Mutations in a nanobody designed against thioredoxin

The target, a Bacteroidota thioredoxin: MHTSEQADQKLQAILQGSTPVLLDFSAEWCGPCKQLAPILKDVKAKTGDKVRILKIDVDKNPKLSQEWQISGVPTLMLFKEGKLLWRQSGVMPAHQLLQVLQQHVG

The starting nanobody: QLQLVESGGGLVQAGGSLRLSCTASGSVDYMGWFRQGPGKEREFVAYIRWSDGSTYYADSVKGRFTISRDNAKNTLYLQMNSLKSEDTAVYYCAAFRNLPNQAIRVWGKGTRVTVSS

The site centred on target Trp29 and the adjoining Cys30, Gly31 and Pro32, flanked by Asp59 and Pro62 and by the segments Gly72 to Pro74 and Ser89 to Val91. Binder Tyr30, Tyr47, Phe96, Ala103 and Arg105 gathered around Trp29, while binder Asn101 and Ala103 formed backbone hydrogen bonds with target Val91 and Val73. Numbering runs sequentially along each chain, without an antibody scheme.

All structures and binding effects here were computed, so experiments might show something different. Each mutant was compared with the baseline, the best design up to that point.

1. Q102F weakened predicted binding. Binder Gln102 had only grazed the target around Pro32, Gly72 to Pro74, Ser89 and Gly90. With phenylalanine, the nanobody could not be placed reliably, perhaps because a rigid ring fitted this surface poorly.

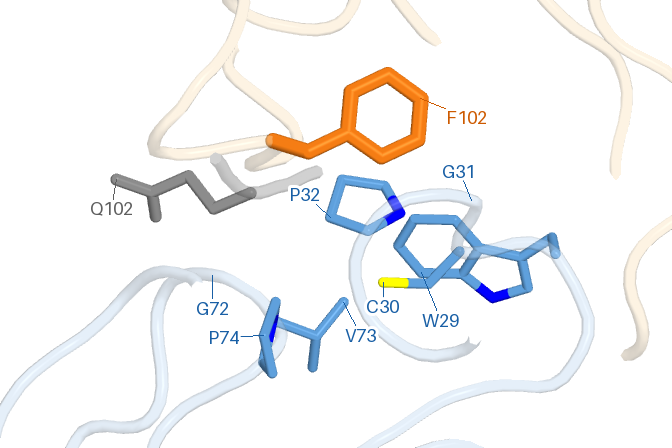
Q102F near target Trp29 to Pro32 and Gly72 to Pro74, with the old side chain gray, the new one orange and target residues blue. The close-ups each come from a single predicted structure, whose polar contacts are dashed; the text follows the consensus of the predictions, so the two can differ.

2. N98M reduced predicted binding, and the starting design remained the baseline. Binder Asn98 had hydrogen-bonded to the backbone of target Gly31 and rested against Pro32. Methionine lacks the amide for that bond, a plausible cause, although the mutant gave no dependable structure.

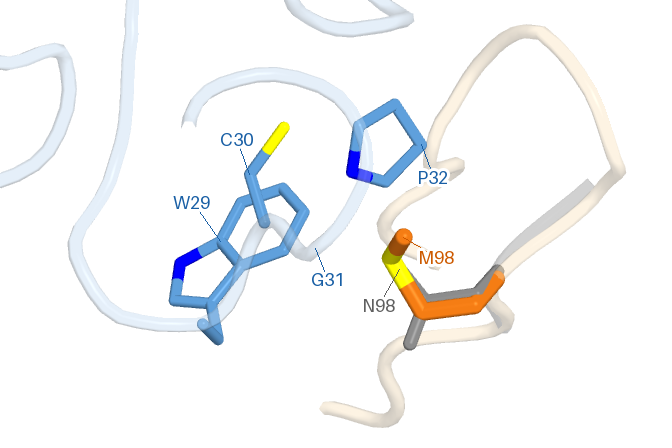
N98M laid onto the earlier design's pose, beside target Trp29 to Pro32.

3. With Q102I, predicted binding was stronger, and this mutant became the baseline. Where glutamine had made only glancing contact, isoleucine packed against target Gly72, Val73, Ser89 and Gly90. Glycines leave the backbone accessible, and a compact, branched hydrocarbon probably settled against it better than an amide or a ring.

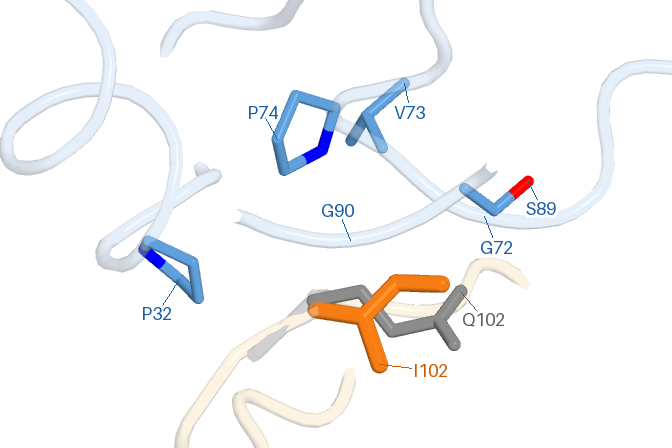
Q102I with target Pro32, Gly72 to Pro74, Ser89 and Gly90.

4. Predicted binding was much weaker after N101Y. Binder Asn101 had paired with target Val91 through a backbone hydrogen bond. Tyrosine could in principle do the same, so its bulk may have disturbed the loop, but the mutant's placement was too uncertain to tell.

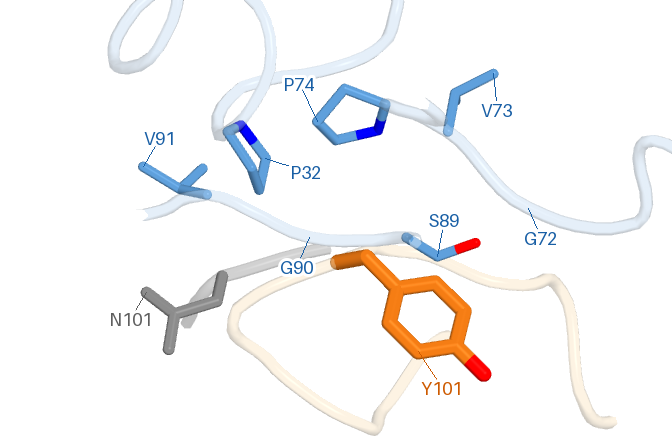
N101Y with target Pro32, Gly72 to Pro74 and Ser89 to Val91.

5. F96I improved predicted binding and was carried forward. Both phenylalanine and isoleucine lay against target Trp29, so the contacts alone did not explain the gain. The smaller side chain may have fitted more comfortably beside the indole ring.

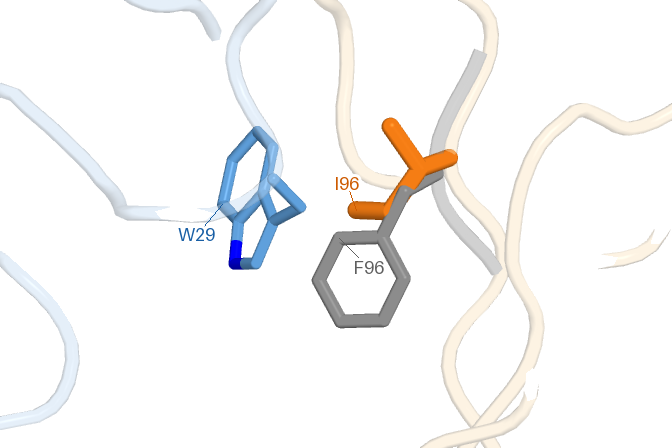
F96I beside target Trp29.

6. A103L greatly reduced predicted binding. Binder Ala103 had nestled against target Trp29 and Cys30 while its backbone bonded to that of Val73. No reliable complex emerged with leucine, suggesting that this close approach left little room beyond a methyl group.

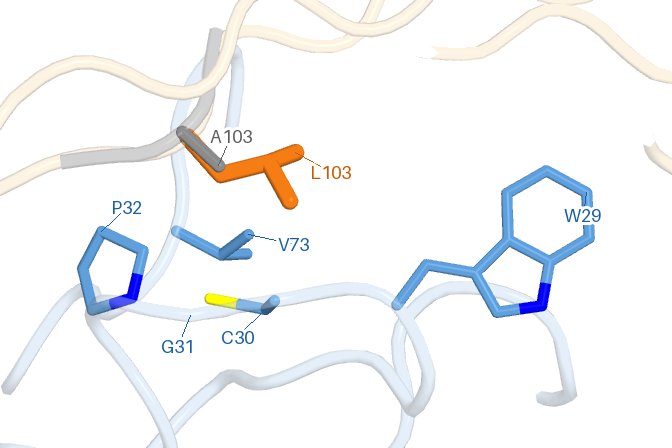
A103L with target Trp29 to Pro32 and Val73.

7. Together, Y30E and P100Y made predicted binding far weaker. Binder Tyr30 had leaned on target Trp29, and binder Pro100 had just brushed Pro32 and Gln35. The mutant had no well-defined placement. Putting a charge beside the indole or losing proline's restraint on the loop could each have hurt, and their effects could not be separated.

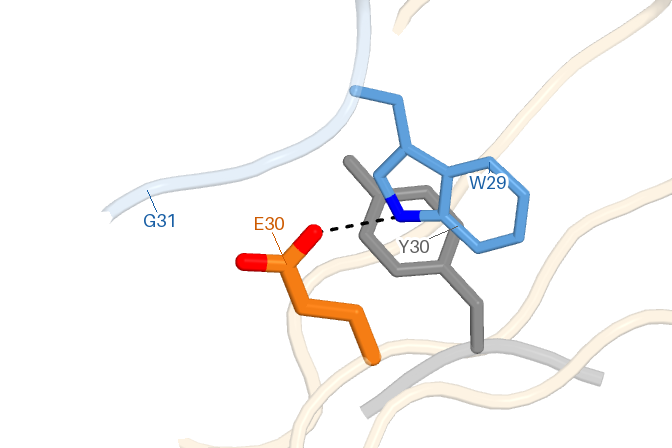
Y30E beside target Trp29 and Gly31.

8. Together, Y30W and Y47L made predicted binding stronger, and both entered the baseline. Binder Trp30 kept the packing against target Trp29 and added a hydrogen bond to its backbone. Binder Leu47 gave up tyrosine's hydrogen bond to Trp29 but still lay against it. Elsewhere, binder Glu41 gained contact with target Lys63. This comparison alone could not credit either mutation.

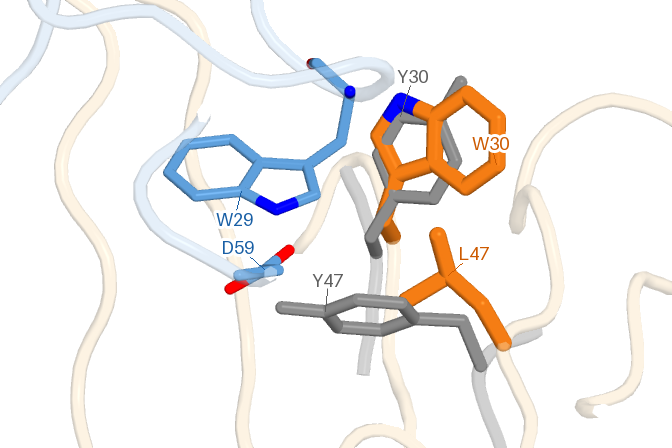
Y30W and Y47L with target Trp29 and Asp59.

9. Combining I96P with R105K sharply reduced predicted binding. Both original residues had touched target Trp29, and binder Arg105 had also formed a salt bridge with target Asp59. Proline might have distorted the backbone, while lysine kept the charge but lacked arginine's flat guanidinium group. The modelled complex was unreliable, and neither mutation could be singled out.

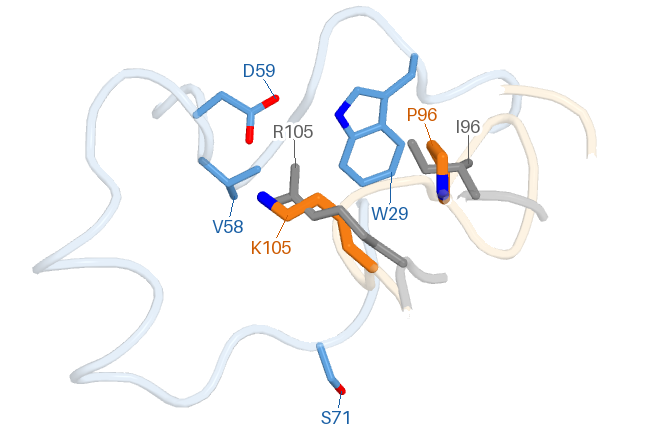
I96P and R105K laid onto the earlier design's pose, with target Trp29, Val58, Asp59 and Ser71.

10. I102W left predicted binding much weaker. Tryptophan still reached target Gly72 and Ser89 but lost isoleucine's packing against Val73 and Gly90, and the backbone of binder Pro100 lost a hydrogen bond to target Gln35. As with phenylalanine, an aromatic ring seemed too bulky here.

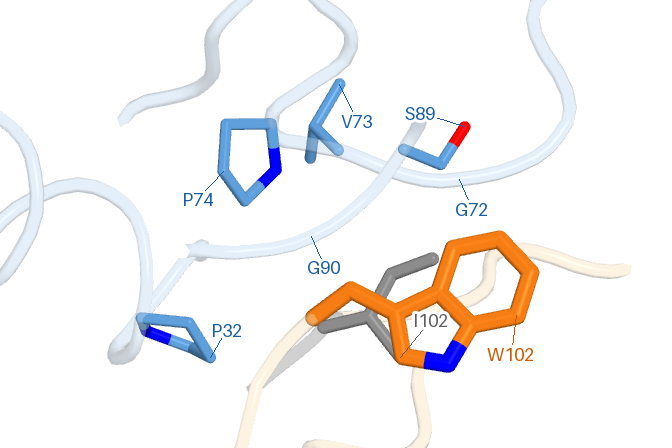
I102W with target Pro32, Gly72 to Pro74, Ser89 and Gly90.

11. With W30Y and I96V, predicted binding was essentially unchanged, so the baseline stood. Both new residues stayed against target Trp29, although tyrosine lacked the hydrogen bond to its backbone. Valine, like isoleucine, branches at the beta carbon and may have preserved the fit.

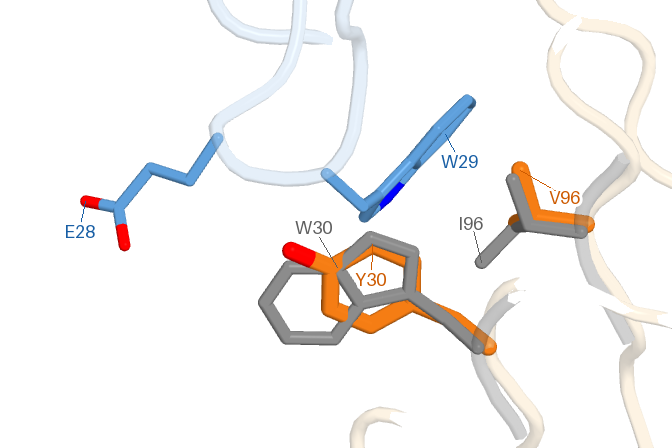
W30Y and I96V beside target Glu28 and Trp29.

12. Predicted binding was greatly reduced by A103P. Binder Ala103 had combined packing against target Trp29 and Cys30 with a backbone hydrogen bond to Val73. Proline has no amide hydrogen to donate, and its ring adds bulk. Either could explain the loss, though no trustworthy structure was available to check.

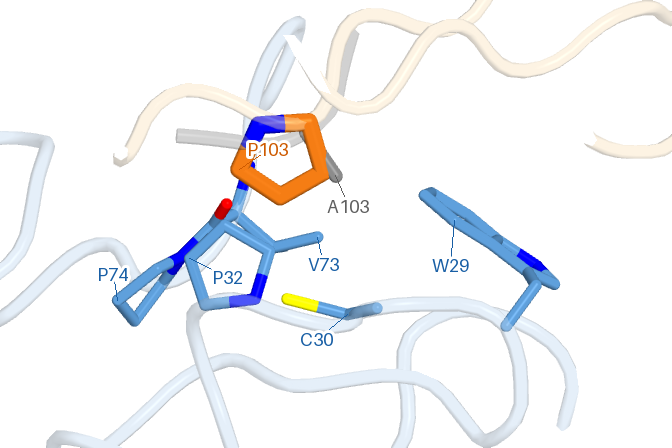
A103P laid onto the earlier design's pose, with target Trp29, Cys30, Pro32, Val73 and Pro74.

13. I102E gave far weaker predicted binding. Glutamate kept contact with target Gly72, Ser89 and Gly90 and even hydrogen-bonded to Ser89. However, it no longer packed against Val73, and binder Trp30 lost its bond to the target Trp29 backbone. The new hydrogen bond probably could not repay the cost of partly burying a charge.

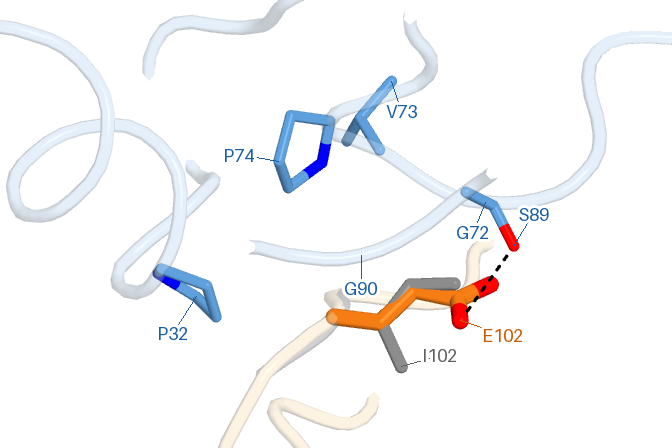
I102E with target Pro32, Gly72 to Pro74, Ser89 and Gly90.

14. After I96W, predicted binding was markedly reduced. Like isoleucine, tryptophan met target Trp29, but binder Phe34, Glu41 and Leu47 lost their packing against target Asp59, Pro62 and Trp29, respectively. The large ring may have wedged that side of the interface apart.

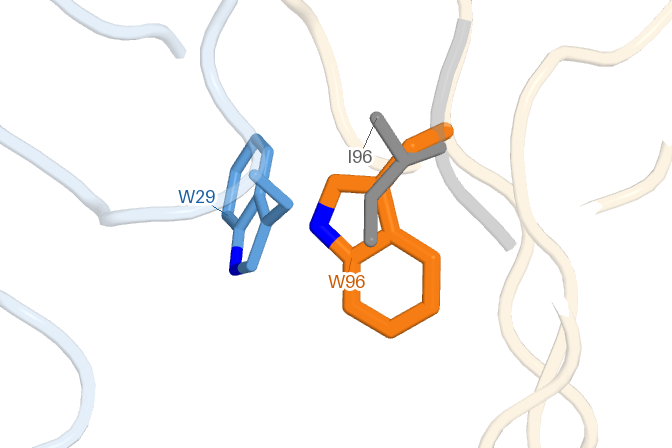
I96W beside target Trp29.

15. W30Y alone left predicted binding about the same, and the baseline kept Trp30. Tyrosine preserved the packing against target Trp29 without the backbone hydrogen bond, so that bond apparently mattered little. By inference, Y47L supplied most of the gain in mutant 8, and I96V was roughly neutral in mutant 11.

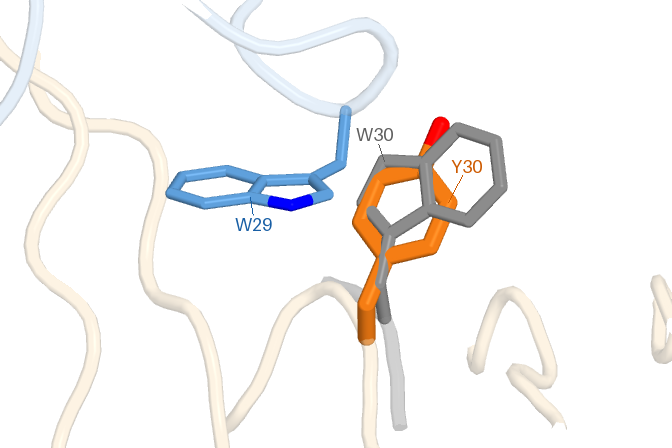
W30Y beside target Trp29.

16. I96L made predicted binding much weaker. Leucine retained contact with target Trp29 and added Cys30, while binder Ala103 and Trp107 newly met target Pro32 and Asp59. However, binder Glu41 lost its packing against target Pro62 and Lys63, and binder Trp30 lost its bond to the Trp29 backbone. Moving the branch one carbon outward may have shifted the nanobody, at a cost the added contacts did not offset.

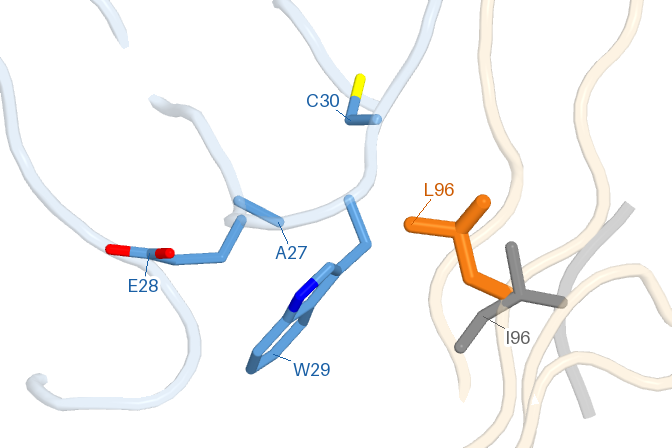
I96L with target Ala27 to Cys30.

17. Predicted binding was effectively unchanged by L99M, which was not retained. Both leucine and methionine only skimmed target Pro32, consistent with a position at the edge of the interface.

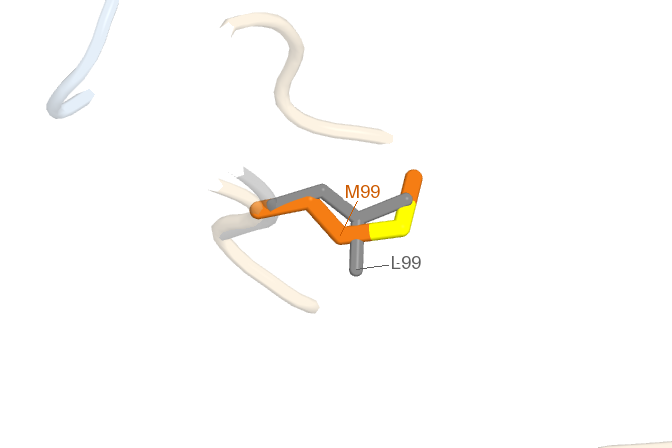
L99M, with no target residue close enough to be drawn.

The best design overall was mutant 8: QLQLVESGGGLVQAGGSLRLSCTASGSVDWMGWFRQGPGKEREFVALIRWSDGSTYYADSVKGRFTISRDNAKNTLYLQMNSLKSEDTAVYYCAAIRNLPNIAIRVWGKGTRVTVSS

It carried Y30W, Y47L, F96I and Q102I. Its predicted binding was far stronger than that of the starting nanobody, and its interface was modelled with confidence.

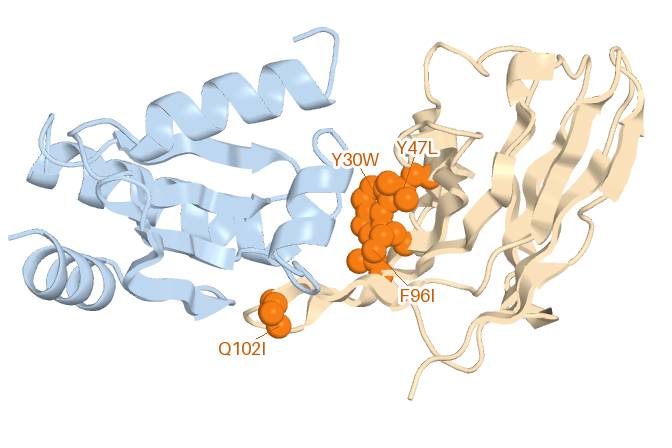
The final complex, with the target pale blue, the binder pale orange and side chains that differ from the start as orange spheres.

Overall, the predictions favored a binder that enclosed target Trp29 in well-fitted side chains: either tryptophan or tyrosine at position 30, leucine at 47, and a beta-branched isoleucine or valine at 96. They also favored isoleucine at 102 against target Gly72, Val73, Ser89 and Gly90, and a small alanine at 103 where the backbones met. Binder Asn98 and Asn101 were best left in place, hydrogen-bonded to the target backbone. Keeping Arg105 opposite target Asp59 looked prudent, although it was never changed alone. The substitutions to avoid were aromatic rings or glutamate at 102, leucine or tryptophan at 96, and leucine or proline at 103. Against this target, side-chain shape appeared to matter more than added bulk or an extra hydrogen bond.